User: The target is a Cro/CI family transcriptional regulator from Pseudomonadota: MSNVNQVIDKAVSIVGSKSALANKLNITKQAVHNWYLASKVPAERCLEIEELTNGAVTCEQLRPDLNWSILRSTSDA
The starting binder is an antibody Fv: VH: QVQLVESGPGRVKPSQTLSLTCTVSGDSISNTGYRWNWIRQPAGKELEWIGRISASDVTLYNPSLKSRVTISVDRSKNEFSLTLNSVTAADTAVYFCGRSDKDNSRLYWGQGTLVTVSS VL: AIQMTQSPSTLSASVGDRVTITCRASQDVGDDLAWYQQKPGKAPKLLIYDITNLESGVPTRFSGSGSGTEFTLTISSLQPDDFASYYCQQEYEGTTFGRGTKVEIK

Predicted starting complex, target first:
């Protein structure tokens, strides 16, 4: 339903599977599944996911309700 | 009851492009729970996964084929397609489309279509 | 790419035998492991998904076990309909199939 679930699915698809994403984050497959159920990714996971997807899935996409600008301004050289 | 039906030419000349279409009925190609796969099997040989596409248009390809492969979706027709460039006799195989599930390891197969690469 | 090493390549058995087929993954594939039966001229048919789950309509003589990198398909009492080829498949990262096991009449 939500844009967030589409973003989660994009991250899962890039990494390969819910199991592969869970393993790379050192969390359970159930935790990844719960993100779909809640349509919400914990803020602390967003940067890790952005890194794992080589920027294809961004923190702004995962949590559009939060301000990520501090992370972007320091790399604007 | 989902059905997957492969269609396309049965013969392709060497160096040309192989194009196949999988028509999906009983299910939506846009369902985010599923992935849409192509698999092939040369006669008497191993099953080889070619690649897949998700509802979010993310593709994942077998590294051995990646340089020649494109998989795409036509949502208006509820279809997905395979393009394989620069074919040789080694690309002769039965080609299957398949639906896989993001939540489990199920892969459901179409009936398959034989493609012969010959001059 | 994740390689799936399946053994044996061919197995001769009689009706009523217990048949065991193994599949080893080159890395941990979690529970993203399935087993298929294929008869000549047909598409593979799903038997077992997520290592142990029997697909609807598949006889209970089929079972799956294993974890991580080593997986087993067992047919507890082989029936005439079970003479076929069997494949394992991982779906952890992309998809890779085992090379298959042909179960033949002894």
């Amino acid at each position: 339903m939500s844009n967030v679930n589409q973003v989660i699915d994009k991250a899962v698809s890039i990494v390969g599977s819910k199991s592969a994403l869970a393993n790379k984050l050192n969390i359970t497959k159930q935790a990844v599944h719960n993100w779909y159920l809640a349509s919400k990714v914990p803020a602390e996971r967003c940067l890790e996911i952005e890194e794992l997807t080589n920027g294809a899935v961004t923190c702004e996409q995962l949590r559009p309700d939060l301000n990520w600008s501090i992370l972007r301004s320091t790399s604007d050289a | 009851q989902v059905q997957l039906v492969e269609s396309g030419p049965g013969r392709v000349k060497p160096s040309q492009t192989l194009s196949l279409t999988c028509t999906v009925s009983g299910d939506s190609i846009s369902n985010t729970g599923y992935r849409w796969n192509w698999i092939r099997q040369p006669a008497g040989k191993e099953l080889e996964w070619i690649g897949r596409i998700s509802a979010s248009d993310v593709t994942l390809y077998n590294p051995s084929l990646k340089s020649r492969v494109t998989i795409s979706v036509d949502r208006s027709k509820n279809e997905f397609s395979l393009t394989l460039n620069s074919v040789t006799a080694a690309d002769t195989a039965v080609y299957f489309c398949g639906r896989s599930d993001k939540d489990n390891s199920r892969l459901y197969w179409g009936q398959g279509t034989l493609v012969t690469v010959s001059s | 790419a994740i390689q799936m090493t399946q053994s044996p390549s061919t197995l001769s058995a009689s009706v009523g035998d217990r048949v065991t087929i193994t599949c080893r993954a080159s890395q941990d594939v979690g529970d993203d492991l399935a087993w298929y039966q294929q008869k000549p001229g047909k598409a593979p048919k799903l038997l077992i998904y997520d290592i142990t789950n029997l697909e609807s309509g598949v006889p209970t003589r089929f079972s799956g076990s294993g974890s991580g990198t080593e997986f087993t398909l067992t047919i507890s009492s082989l029936q005439p309909d079970d003479f076929a080829s069997y494949y394992c498949q991982q779906e952890y990262e992309g998809t890779t199939f085992g090379r298959g096991t042909k179960v033949e009449i002894k």
Where do they meet?

Reply: All structures and outcomes here come from computation, so real binding may differ. Numbering is sequential along each chain; H: and L: mark the antibody's heavy and light chains, and unprefixed residues are the target's.

The site is mostly helical. H:R35 forms a salt bridge with D9, H:V58 rests against K10, S13 and I14, and H:R52 hydrogen-bonds to the backbone of loop residue G16. Acidic antibody residues meet K18, K24 and K29. This design is our initial template.

User: Will the target be bound less tightly after L:D31Y?

Reply: Yes, far less tightly, by prediction. The aspartate in CDR-L1 forms a salt bridge with K29, which neutral, bulky tyrosine cannot do. The mutant has no reliable docked position.

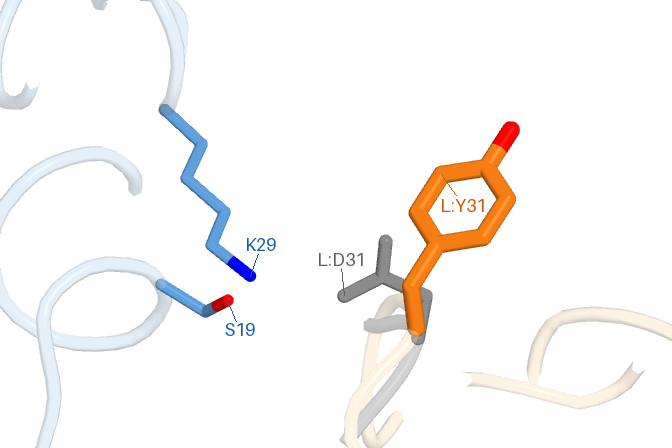
L:D31Y near S19 and K29, with the old side chain gray, the new one orange and target residues blue. In every panel, a dashed line is a polar contact in that particular model; only those that persist from model to model count as bonds in the text.

User: Quick question: does H:S56A make the antibody bind better?

Reply: No, it is predicted to bind worse. The serine in CDR-H2 grazes Q6, D9, K10 and S13, while alanine keeps no consistent contact. This polar patch may prefer a polar neighbor.

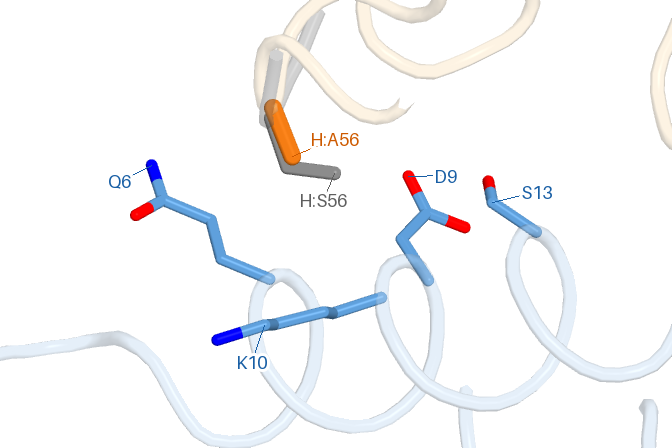
H:S56A beside Q6, D9, K10 and S13.

User: Does H:D103E/L:D31E/L:E91D cost us anything?

Reply: Yes, predicted binding drops. H:E103 still pairs with K18, but L:E31 loses K29, and L:D91 only brushes S17. H:R35 also leaves D9 and S13. Every charge is conserved, so side-chain length probably matters, though no single mutation can be blamed.

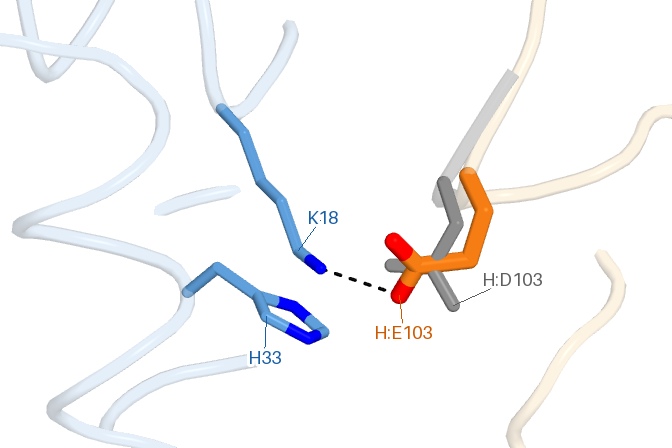
H:D103E with K18 and H33.

User: Does H:S56E bring about stronger binding than the template's?

Reply: Yes, stronger binding is predicted. Glutamate packs against K10, which serine only skimmed, and its length and negative charge plausibly suit that lysine. H:T32 gains contacts with Q6 and D9, although H:R35 loses its salt bridge. This mutant becomes the template.

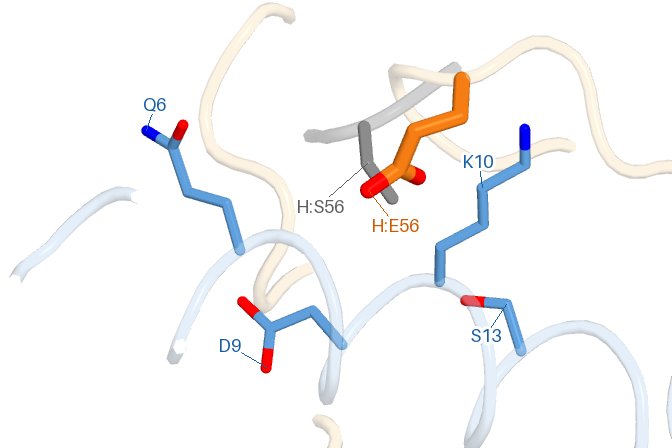
H:S56E beside Q6, D9, K10 and S13.

User: Will H:K102F loosen the hold on the target?

Reply: Yes, the modelled hold is far looser. In this template, the CDR-H3 lysine lies against Y36 and supplies the salt bridge to D9. Phenylalanine gives no dependable pose, perhaps because D9 is left without a charged partner.

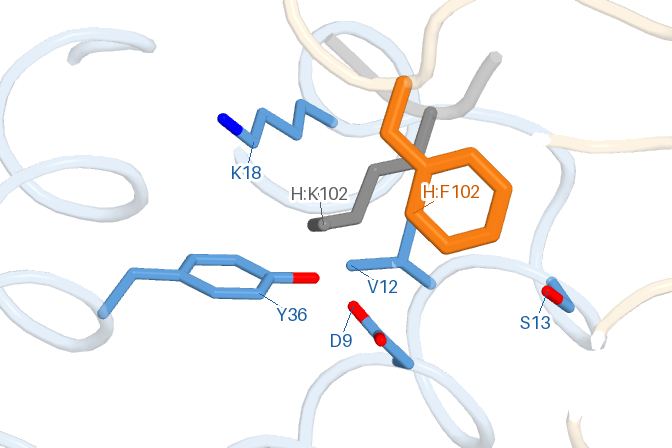
H:K102F among D9, V12, S13, K18 and Y36.

User: Does H:T32F/H:R35K/L:E93D improve binding?

Reply: No, predicted binding is much worse. In CDR-H1, H:F32 spreads over M1, N5, Q6 and D9 but lacks threonine's hydrogen bond to D9, and H:K35 touches S13 without arginine's hydrogen bond. The shorter L:D93 loses K24. Added packing apparently fails to repay these polar losses.

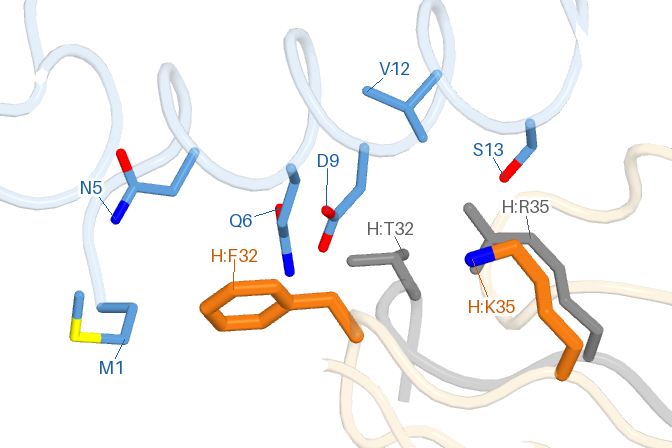
H:T32F/H:R35K with M1, N5, Q6, D9 and S13.

User: Is there a cost to H:T32W/H:R52S/L:D31L?

Reply: Yes, a large predicted loss. H:S52 gives up the hydrogen bond to G16, and L:L31 the salt bridge to K29. H:W32 lands on H33, Y36 and L37 instead of Q6 and D9, suggesting that the whole antibody docks differently.

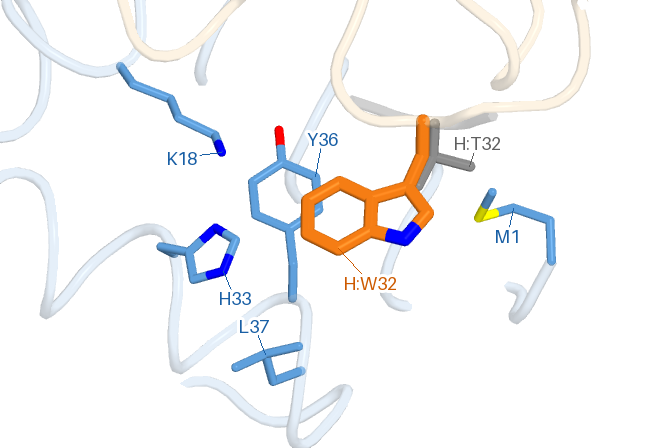
H:T32W near H33, Y36 and L37, with the old binder laid onto the new pose.

User: Does H:T32I alone give stronger binding?

Reply: No, modelled binding weakens sharply. Isoleucine still sits against Q6 and D9, but has no hydroxyl to offer D9. That hydrogen bond seems important in the present template.

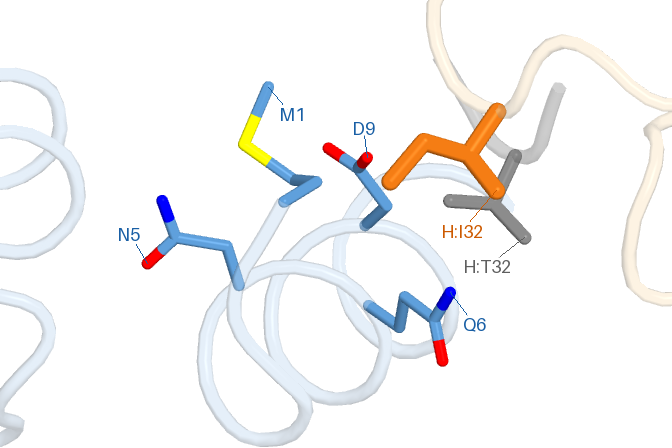
H:T32I beside M1, N5, Q6 and D9.

User: Will the target be held less tightly after H:S54H/L:D31E/L:Y92N?

Reply: Yes, much less tightly in the prediction. In the template, H:S54 skims S13, L:D31 pairs with K29, and L:Y92 covers S19 and A20 while its backbone bonds to S17. The mutant finds no convincing pose, so the individual effects are unclear.

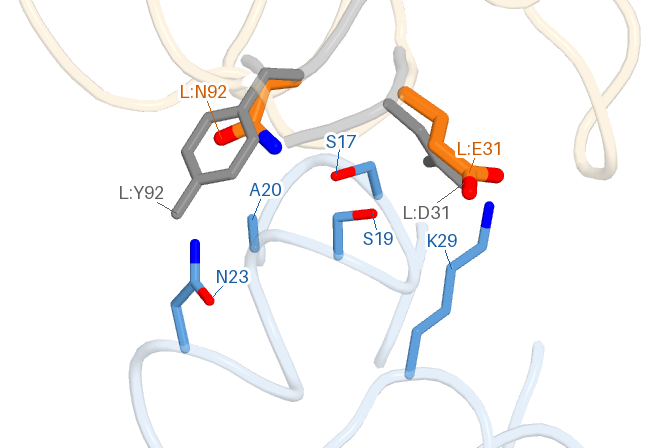
L:Y92N/L:D31E with S17, S19, A20, N23 and K29.

User: Quick question: does H:R52K/H:V58A/H:K102D help binding?

Reply: No, it is expected to bind worse. H:K52 hardly reaches G16, and the smaller H:A58 trades S13 and I14 for D9. H:D102 lies against K18 instead of D9 and Y36, consistent with its reversed charge. Any of these could contribute.

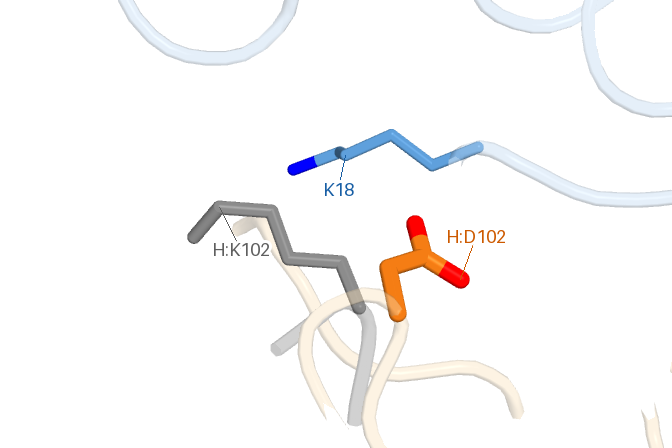
H:K102D near K18, with the old binder laid onto the new pose.

User: Does L:D31K cost us any binding?

Reply: Yes, a great deal, by prediction. It puts a positive charge where aspartate paired with K29, and no trustworthy pose emerges. Repulsion is a likely contributor.

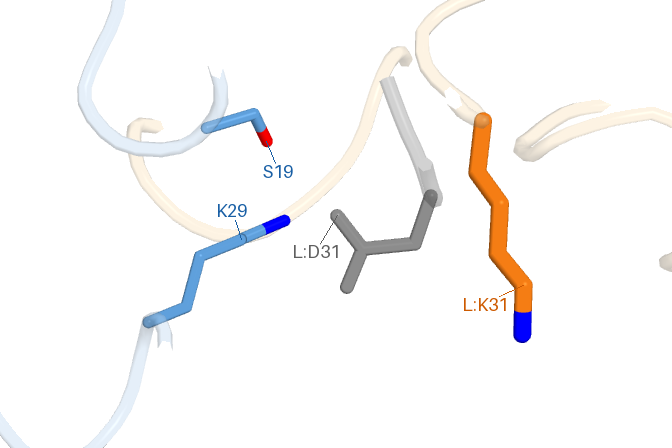
L:D31K near S19 and K29.

User: Does H:T32I/H:A55S/H:K102F bind more strongly than the template?

Reply: Yes, predicted binding strengthens, making this the new template. H:I32 packs along M1, N5, Q6 and D9, H:F102 lies against K18 and Y36, and H:S55 lightly touches D9, where alanine had no lasting contact. H:R35 regains its salt bridge to D9.

H:T32I and H:K102F each fare far worse alone. Together with H:A55S, they may be tolerated because H:R35 takes over the pairing with D9. The serine's own share is unknown.

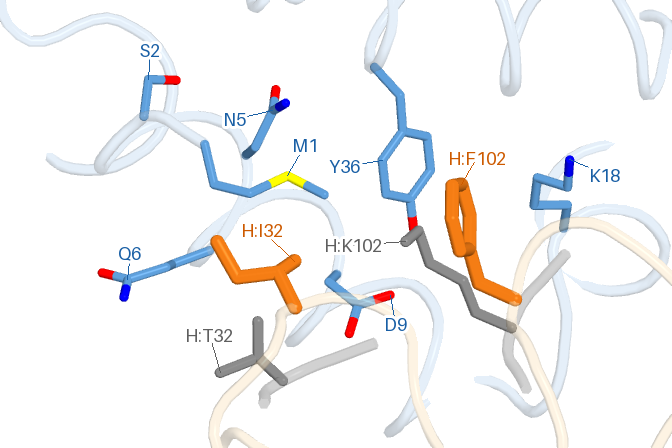
H:K102F/H:T32I with N5, Q6, D9, K18 and Y36.

User: Will binding be less tight after H:L60K/H:D101T/H:N104T?

Reply: No, tighter in the prediction, and this becomes the template. In CDR-H2, leucine made no stable contact, whereas H:K60 packs against I14 and hydrogen-bonds to its backbone. H:R35 loses its bond to S13. The two CDR-H3 positions have no steady target contact before or after, so the lysine is the visible explanation, but indirect effects remain possible.

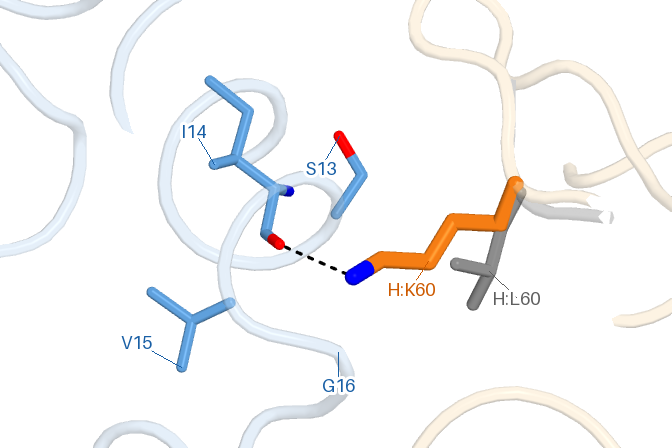
H:L60K beside S13, I14, V15 and G16.

User: Does H:G33D/H:R52Y/H:S54E make it bind better?

Reply: No, far worse, as modelled, with no credible pose. The backbone of H:G33 bonds to D9, H:R52 bonds to G16, and H:S54 grazes S13. Adding acids near D9 may cause repulsion, and tyrosine may not reproduce arginine's bond.

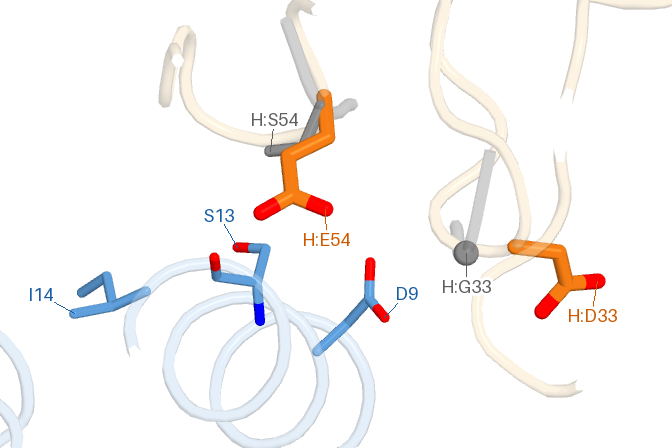
H:S54E/H:G33D near D9, S13 and I14, with the mutant laid onto the earlier design's pose.

User: Do we lose anything with H:S54A?

Reply: No, predicted binding roughly holds. Alanine brushes S13 just as serine does, so the hydroxyl seems dispensable. H:R52 and H:S55 gain hydrogen bonds while H:K60 loses its packing against I14. The template stays.

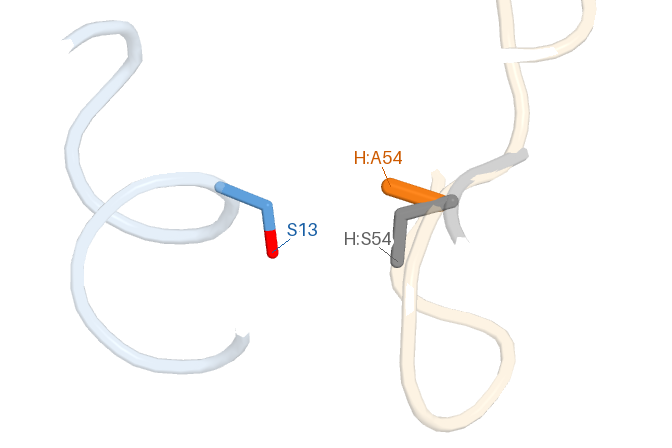
H:S54A beside S13.

User: Which design comes out best overall?

Reply: The one carrying H:T32I/H:A55S/H:S56E/H:L60K/H:D101T/H:K102F/H:N104T, with the light chain unchanged. It is predicted to bind far better than the start, with a confidently modelled interface.

Its sequence is: VH: QVQLVESGPGRVKPSQTLSLTCTVSGDSISNIGYRWNWIRQPAGKELEWIGRISSEDVTKYNPSLKSRVTISVDRSKNEFSLTLNSVTAADTAVYFCGRSTFDTSRLYWGQGTLVTVSS VL: AIQMTQSPSTLSASVGDRVTITCRASQDVGDDLAWYQQKPGKAPKLLIYDITNLESGVPTRFSGSGSGTEFTLTISSLQPDDFASYYCQQEYEGTTFGRGTKVEIK

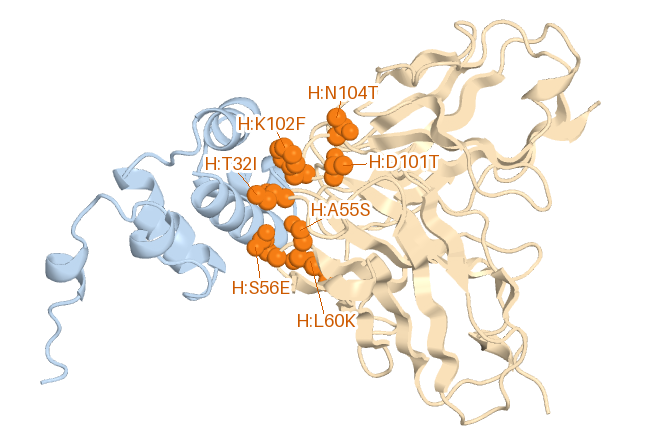
The final complex, with the target pale blue, the binder pale orange and side chains that differ from the start as orange spheres.

User: What does this target want from a binder?

Reply: The predictions favor complementary charges: H:R35 at D9, H:D103 at K18, and L:D31 with L:D32 at K29. They also favor glutamate at H:56 against K10, and long basic side chains, H:R52 and H:K60, bonding to the backbone of G16 and I14. H:V58 packs against S13 and I14, and L:Y92 against S19 and A20. Hydrophobic H:I32 and H:F102 are favored only in combination, alongside H:S55 and with D9 still paired.

The predictions argue against replacing L:D31 or H:R52, as every mutant doing so fares worse, though H:R52 never changes alone. They also caution against alanine at H:56, aromatic rings at H:32, larger residues at H:33 or H:54, and removing a polar partner of D9 without supplying another.